Shaping a small binder against an amidohydrolase-related protein

The surface covered by the binder is a largely hydrophobic patch, formed by a helix, the edge of a beta strand and neighbouring loops. It belongs to an amidohydrolase-related domain-containing protein from Paraburkholderia sartisoli. The 65-residue binder lays its first helix across the patch and pairs its second strand with the target's strand.

Target sequence: MQGFEHKLTIDDPLLFPLYRKCVELDVPVNIHCGTNFSTHTSMTFGHPAALDRVMMALPDLRVCASPPGWPWVHELLAVAWRHPNVWIGTLAVRPGLLATAHSGYEPLLQYGRTVLKKRMIFGSAFPMMPVEKALSEFDSLDLPDTVREDWRGNNALALLRL

Starting binder: MTKREKNIKQAKEIIKVAEEIAKKLGLDFEKEFEIYKKETGLNKLPFVTDEFEILFFINVDKDEL

Predicted complex (target, then binder):
Amino acid sequence: MQGFEHKLTIDDPLLFPLYRKCVELDVPVNIHCGTNFSTHTSMTFGHPAALDRVMMALPDLRVCASPPGWPWVHELLAVAWRHPNVWIGTLAVRPGLLATAHSGYEPLLQYGRTVLKKRMIFGSAFPMMPVEKALSEFDSLDLPDTVREDWRGNNALALLRL
Amino acid sequence: MTKREKNIKQAKEIIKVAEEIAKKLGLDFEKEFEIYKKETGLNKLPFVTDEFEILFFINVDKDEL
């Protein structure tokens, strides 16, 4: 069976019963956001605009968008800014890229240290990088101490209501 | 009800909906879960296609259901 026969955008109508159940049960979810690397499918199935439409319909759904939406990083940031129940996880991204000019990830640091400081969740770069190296790069980011602790754990606790 | 019992009940409700969706898509939910488990080493509750995944934040393994 070829992969494109099962192509679901984030806002596919078939997924809404699942999202509604998660709202009913107050269960947060992680949703993959951003391009895929299967050249037999459209990269747009993970476009943040689809997450925006889910959140417009189901504002009580708590979502972590992770990986963090590349190549539509600004678009995902806009979704998280307009929807308070959207967090962004940096899973699978080398933390140093957030501080690297022209990486396409630098807006995560710019907005994530300021207006979105309560919605960023540090995720490991496994398998791209060992966890210890990822933590070292994360600790080198230009973040205020309170924001660093937010990304490191406090924001995840808020998502999970722990 | 204990936290474990609540988690199991919630997971069963979510899985019921996920399996109904998978059936409509012609997907074998159990097969997709086994592929996810082999690829990630995680025994968690995903809903996964080739291009898209949702992970449910419930502290229960599928084998507990």

All structures and effects on binding described here come from computation, not laboratory measurement. Each round mutates the current lead, initially the starting binder, and is judged against it.

The first round makes the mutation Q10->M in the binder's first helix, where glutamine rests against target L25 and hydrogen bonds to its backbone. If this mutation is introduced, binding is predicted to stay about the same. Methionine keeps the contact but cannot make the hydrogen bond, which therefore seems dispensable. The lead is unchanged.

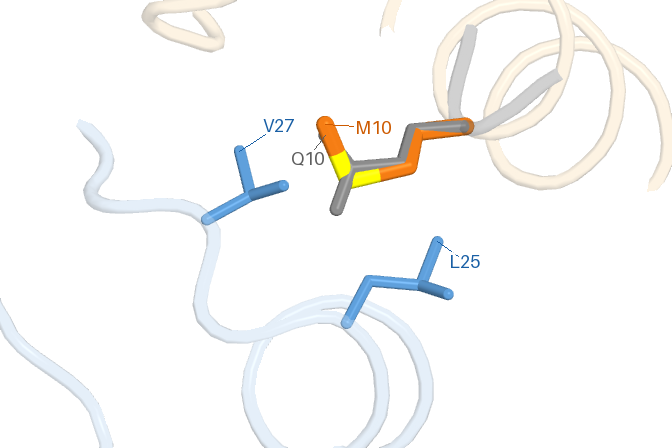
Q10->M beside target L25 and V27, with the old side chain gray, the new one orange and target residues blue. Each close-up shows one of several predicted models, with close polar atoms joined by dashes; the text goes by what most predictions agree on, which may be fewer bonds.

One turn along, E13->M replaces a glutamate that forms a salt bridge with target K21, touches target L25 and lies near the like charge of target E24. The variant is predicted to engage the target less strongly than the current lead and is dropped. Methionine retains only the L25 contact, suggesting that the salt bridge is worth more than relief from repulsion.

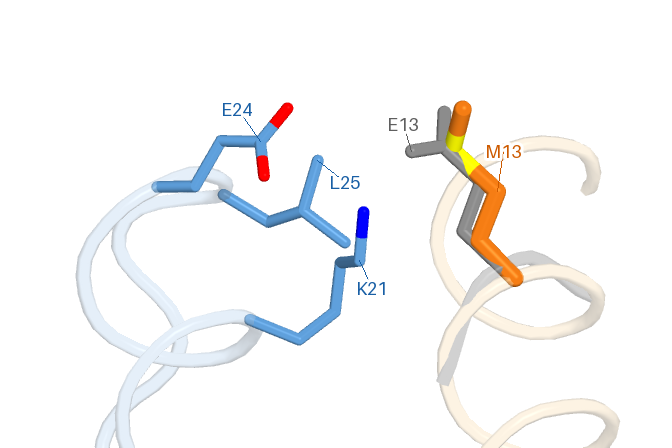
E13->M with target K21, E24 and L25.

Next, Q10->K + I21->T alters the glutamine beside target L25 and an isoleucine lying against target L15 and L18. The prediction classes this pair as affinity-enhancing, and it becomes the current lead. Lysine preserves both the contact and the backbone hydrogen bond, threonine only grazes target L14, L15 and L18, and binder L25 reaches target H6. These contacts do not clearly explain the gain, and neither mutation can claim it alone.

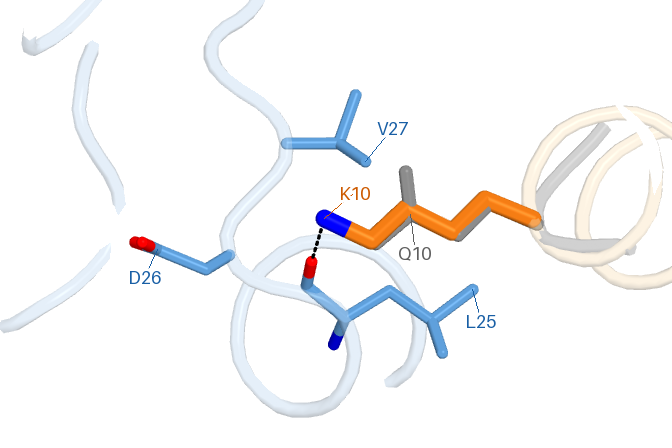
Q10->K near target L25, D26 and V27.

In F52->P + E53->I, the loop phenylalanine being replaced contacts target L8, I10 and L15, while the glutamate pairs its backbone with target H32. Bearing these mutations, the binder is expected to bind less strongly, so the lead stands. Isoleucine maintains the pairing, but proline merely brushes H32, and binder E51 loses target T41 and F45. Leaving the hydrophobic cluster uncovered is the likely cost.

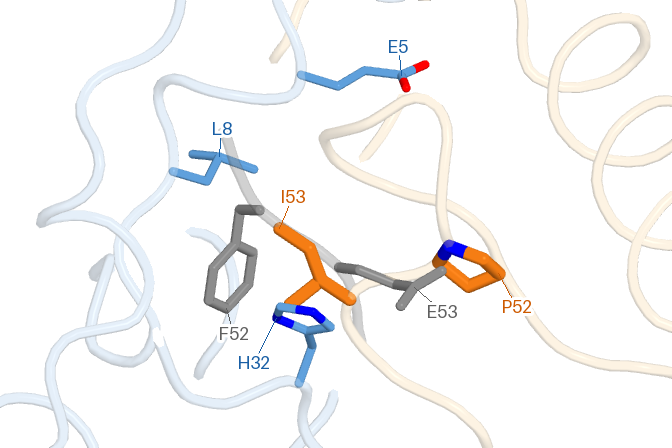
F52->P + E53->I with target E5, L8 and H32, the old binder overlaid on the new pose.

D50->I removes a loop aspartate that hydrogen bonds to target H40 and sits near the negative charge of target E5. With this mutation, predicted binding weakens greatly, and it is rejected. The binder shifts, isoleucine makes only glancing contact with target L91, and binder F47 leaves target L15 and L18. The aspartate may help hold the loop in place, through its hydrogen bond or its suitability for turns.

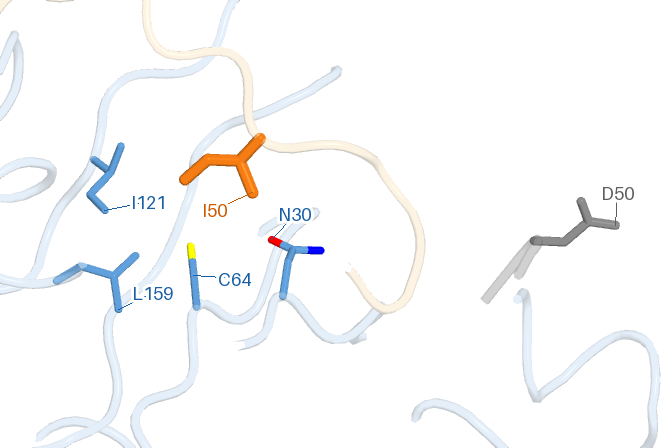
D50->I with target N30, C64, I121 and L159, the old binder overlaid on the new pose.

Just beyond the binder's second strand, F57->L changes a residue that pairs its backbone with target P28 and lies against P28, V29, N30 and L160. This variant engages the target more strongly in the model and becomes the current lead. Leucine keeps all these interactions and here also touches target L159. With the contacts so similar, a smaller, more flexible hydrophobic side chain may simply fit better than a ring.

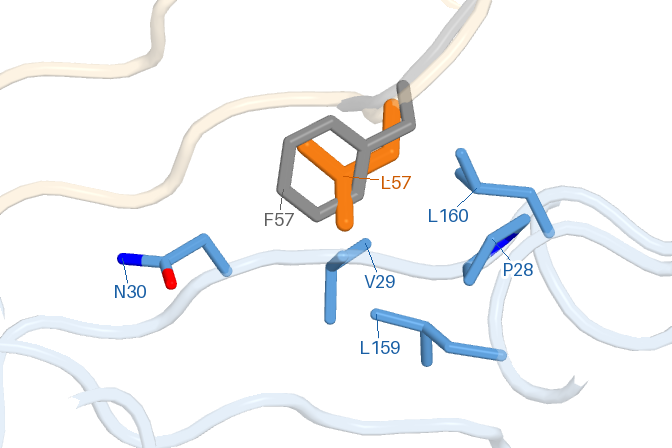
F57->L among target P28, V29, N30, L159 and L160.

F29->Y + F52->I combines a position in the binder's second helix, which has no lasting target contact, with the phenylalanine now touching target L8, T9, I10, L15 and H32. The computed effect is affinity-enhancing, and both mutations are carried forward. Tyrosine stays off the target, while isoleucine keeps every partner except H32. Binder T21, K24 and E51 gain contact with target L18, L14 and T41, respectively. A compact hydrophobic residue may let the binder settle closer, although a contribution from tyrosine cannot be excluded.

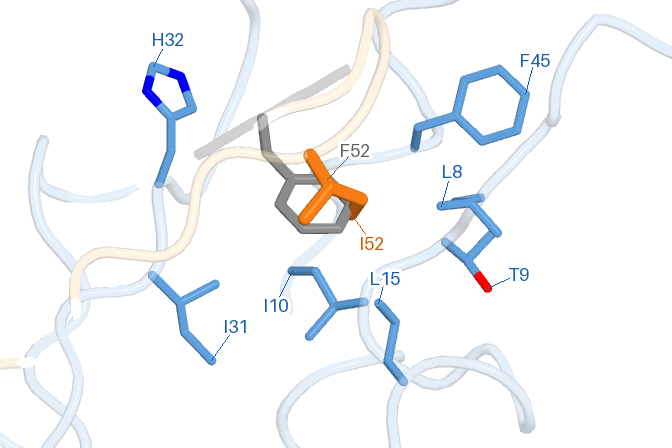
F52->I with target L8, T9, I10, L15 and their neighbours.

L27->Q changes a binder loop residue that initially touched target H6 but has no steady partner in the current lead. Bearing this mutation, the binder has about the same predicted affinity, and leucine is retained. Glutamine finds no partner either, as might be expected at the margin of an interface.

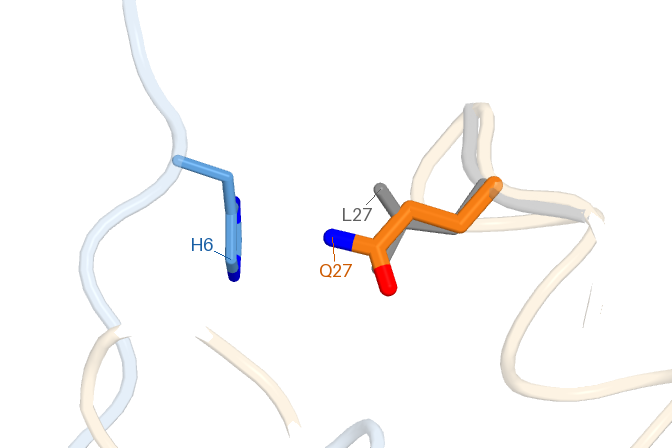
L27->Q near target H6.

K10->A + E53->G trims the lysine that hydrogen bonds to target L25 and the glutamate whose backbone pairs with target H32. If both are introduced, modelled binding stays about the same, and the lead is kept. Alanine still touches L25 without the hydrogen bond, and glycine still pairs with H32. Strand pairing uses main-chain atoms, which probably explains why the glutamate side chain can be spared.

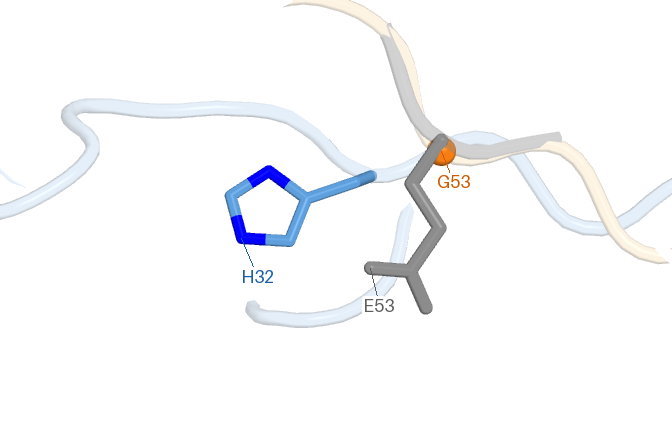
E53->G beside target H32.

E51->H + L57->H replaces the glutamate lying along target K7, L8, T41 and F45 and the leucine covering target P28, V29, N30 and L160. The variant is predicted to engage the target far less strongly than the current lead and is discarded. Both histidines retain the old contacts, and binder H51 adds a hydrogen bond to the backbone of target L8, so the contacts offer little explanation. A polar ring may suit the mostly nonpolar site at position 57 poorly, but the effects are not separated.

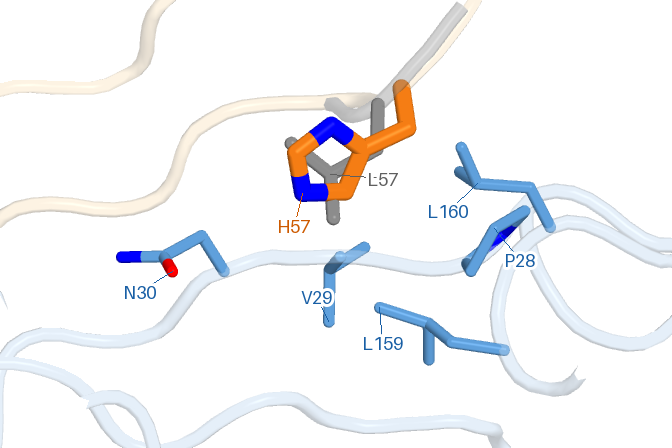
L57->H among target P28, V29, N30, L159 and L160.

Y36->F + V60->F changes two binder residues, in the second helix and the tail, that have no persistent target contact. The pair is classed as affinity-reducing by the prediction and is not kept. Neither phenylalanine engages the target, yet binder T49 and E51 lose target L8, while binder I54 gains target L15. Any effect is presumably indirect, perhaps through the binder's own fold.

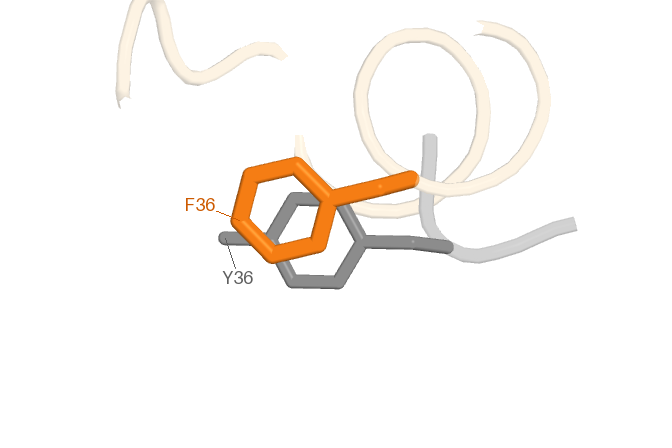
Y36->F, with no target residue close enough to be drawn.

T21->I + L57->F restores two starting residues, replacing the threonine against target L18 and the leucine beside target P28 and L160. Bearing both, the binder is expected to bind less strongly, and the lead stands. Isoleucine touches target L14 instead of L18, phenylalanine adds target L159, and binder T49 and E51 lose target L8. The result agrees with the earlier preference for leucine, and suggests that reaching L159 was not its cause.

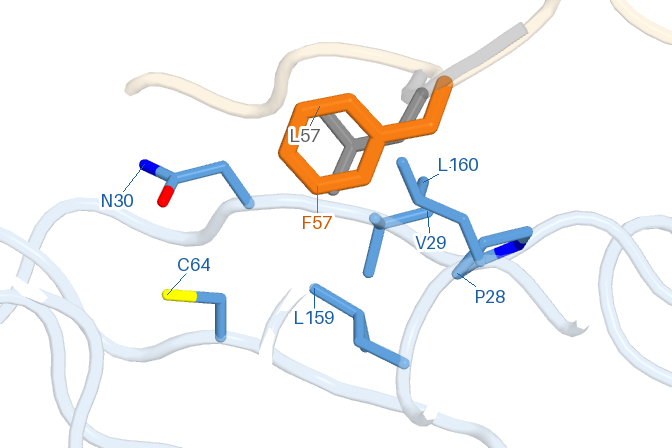
L57->F with target P28, V29, N30, L159 and L160.

I52->S + L55->T changes the isoleucine set among target L8, T9, I10 and L15 and a strand leucine whose backbone pairs with target N30. With these mutations, predicted binding weakens, and they are dropped. Threonine maintains the pairing, while serine trades the hydrophobic contacts for a hydrogen bond to the backbone of target L8. As with proline, loss of nonpolar contact at position 52 is the likelier cause.

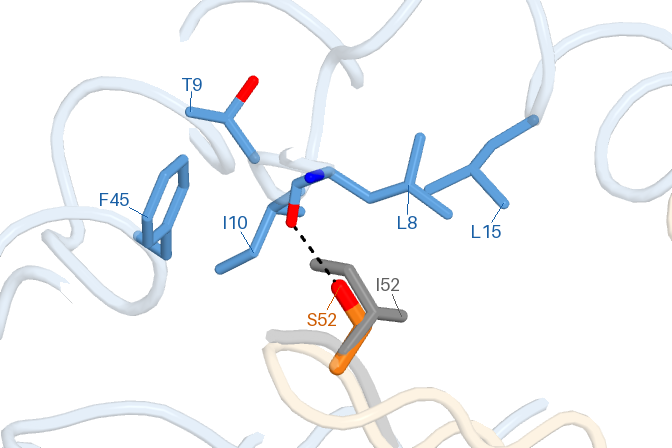
I52->S with target L8, T9, I10, L15 and F45.

K10->D reverses the charge of the binder residue that touches target L25 and hydrogen bonds to its backbone. The variant engages the target about as strongly as the current lead in the model, and lysine stays. Aspartate keeps the contact and loses the hydrogen bond, so neither that bond nor a positive charge appears necessary.

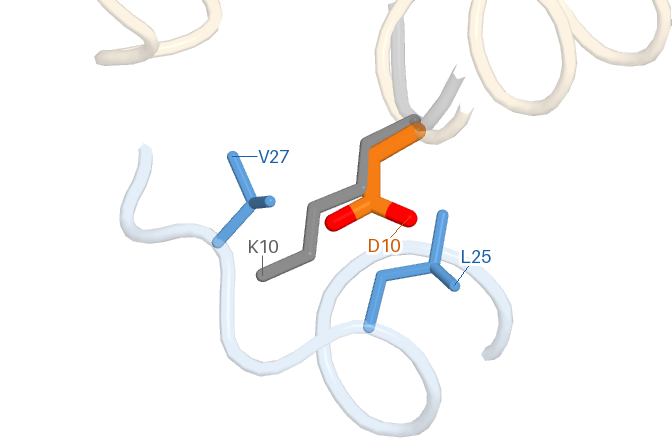
K10->D beside target L25 and V27.

K10->E + L57->F alters the same lysine together with the leucine over target P28, V29, N30 and L160. The computed classification is affinity-reducing, leaving the lead unchanged. Glutamate touches target L25 without a hydrogen bond, and phenylalanine again adds target L159. Since aspartate is tolerated at position 10 and leucine outperforms phenylalanine when tested alone, position 57 is the more probable source of the loss.

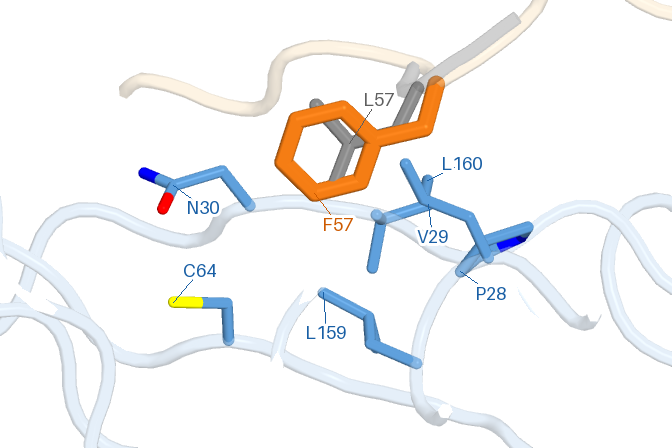
L57->F beside target P28, V29, N30, C64, L159 and L160.

E51->Y + L55->M replaces the glutamate along target K7, L8, T41 and F45 and the leucine paired with target N30. Bearing these mutations, the binder has essentially unchanged predicted affinity, and the lead is retained. Tyrosine keeps the glutamate's partners and adds target H6, while methionine preserves the backbone pairing. Position 51 apparently can accept a ring and does not strictly need a negative charge.

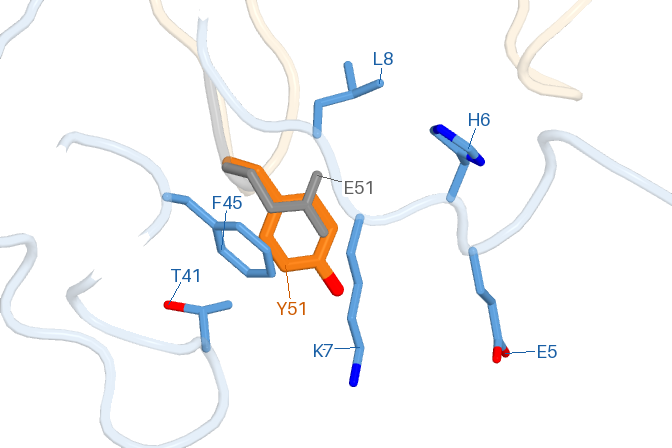
E51->Y with target H6, K7, L8, T41 and F45.

T21->I + E51->F changes the threonine against target L18 and that same loop glutamate. If both are introduced, binding is predicted to weaken greatly, so neither is kept. The binder shifts: phenylalanine moves onto target L8, I10 and H32 and takes up backbone pairing with H32, isoleucine only skims the target helix, and binder I54 loses target V29. Phenylalanine, lacking tyrosine's hydroxyl, may be drawn into the hydrophobic cluster and pull the strand out of register, though isoleucine may also contribute.

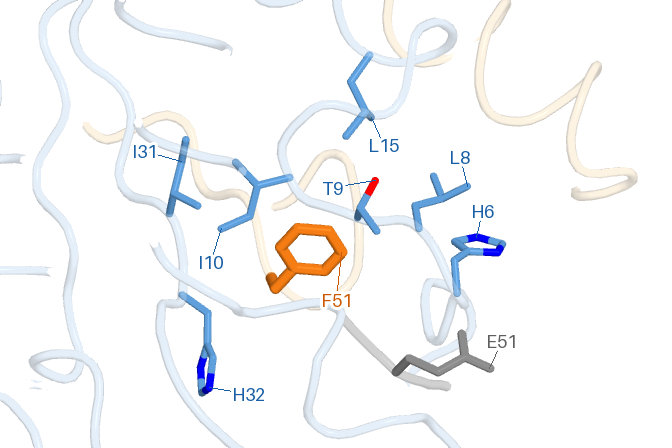
E51->F with target L8, I10, L15 and H32, the old binder overlaid on the new pose.

E13->D + L57->P shortens the glutamate bridging to target K21 and replaces the leucine whose backbone pairs with target P28. The variant is expected to engage the target far less strongly than the current lead and is rejected. In a shifted pose, aspartate loses the salt bridge and hardly reaches target L25, while proline contacts only target L162. Proline has no backbone NH to donate and aspartate has less reach, so both could contribute.

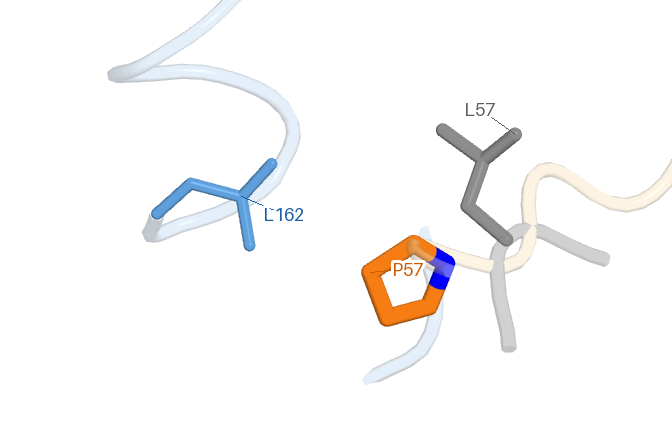
L57->P near target L162, the old binder overlaid on the new pose.

T21->W + I54->V enlarges the threonine against target L18 and shortens a strand isoleucine touching target Y19 and V29. The prediction classes this pair as strongly affinity-reducing, and the lead stands. Tryptophan leaves L18 to contact target L14 and hydrogen bond to its backbone, while valine exchanges Y19 for target I31. Binder K24 and L25 lose target L14 and L8, respectively. Tryptophan may prop the helix away, and valine may underfill its site.

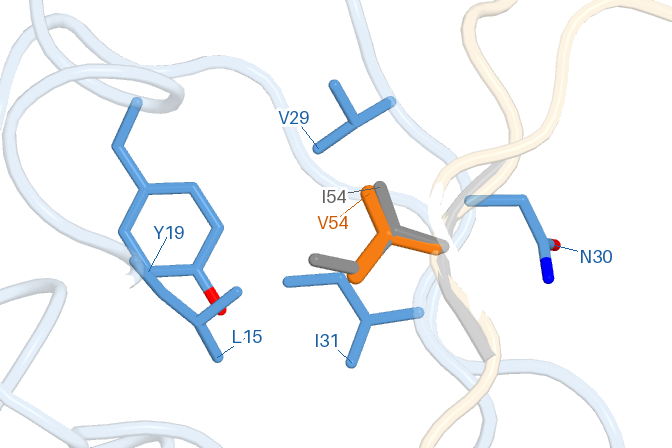
I54->V with target L15, Y19, V29, N30 and I31.

The best design overall carries Q10->K + I21->T + F29->Y + F52->I + F57->L. It is predicted to bind far better than the starting binder, with a confidently modelled interface.

Final binder: MTKREKNIKKAKEIIKVAEETAKKLGLDYEKEFEIYKKETGLNKLPFVTDEIEILFLINVDKDEL

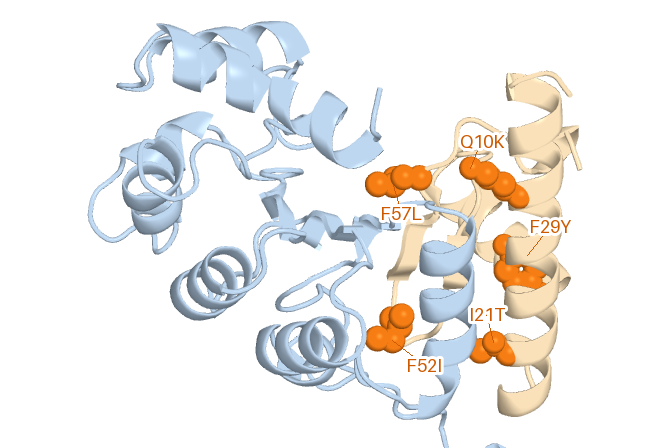
The final complex, with the target pale blue, the binder pale orange and side chains that differ from the start as orange spheres.

For this target, the predictions favor a binder strand whose backbone at positions 53, 55 and 57 pairs with target H32, N30 and P28, flanked by well-fitted hydrophobic side chains. Leucine is preferred at binder position 57, and isoleucine at 52, against target L8, I10 and L15, belongs to the best combination. Binder I14, V17, F47, I54 and F56 cover the nonpolar surface around target L18 and V29, although only I54 among them was varied.

The predictions also favor glutamate at binder position 13 for the salt bridge to target K21, aspartate at 50 and, less certainly, a small threonine at 21. Positions 10 and 27 and the side chains at 53 and 55 appear tolerant, and 51 accepts glutamate or tyrosine. They argue against methionine at 13, isoleucine at 50 and a return to phenylalanine at 57. On the evidence of paired mutations, they also discourage proline or serine at 52, histidine or proline at 57, phenylalanine at 51 and added bulk at 21.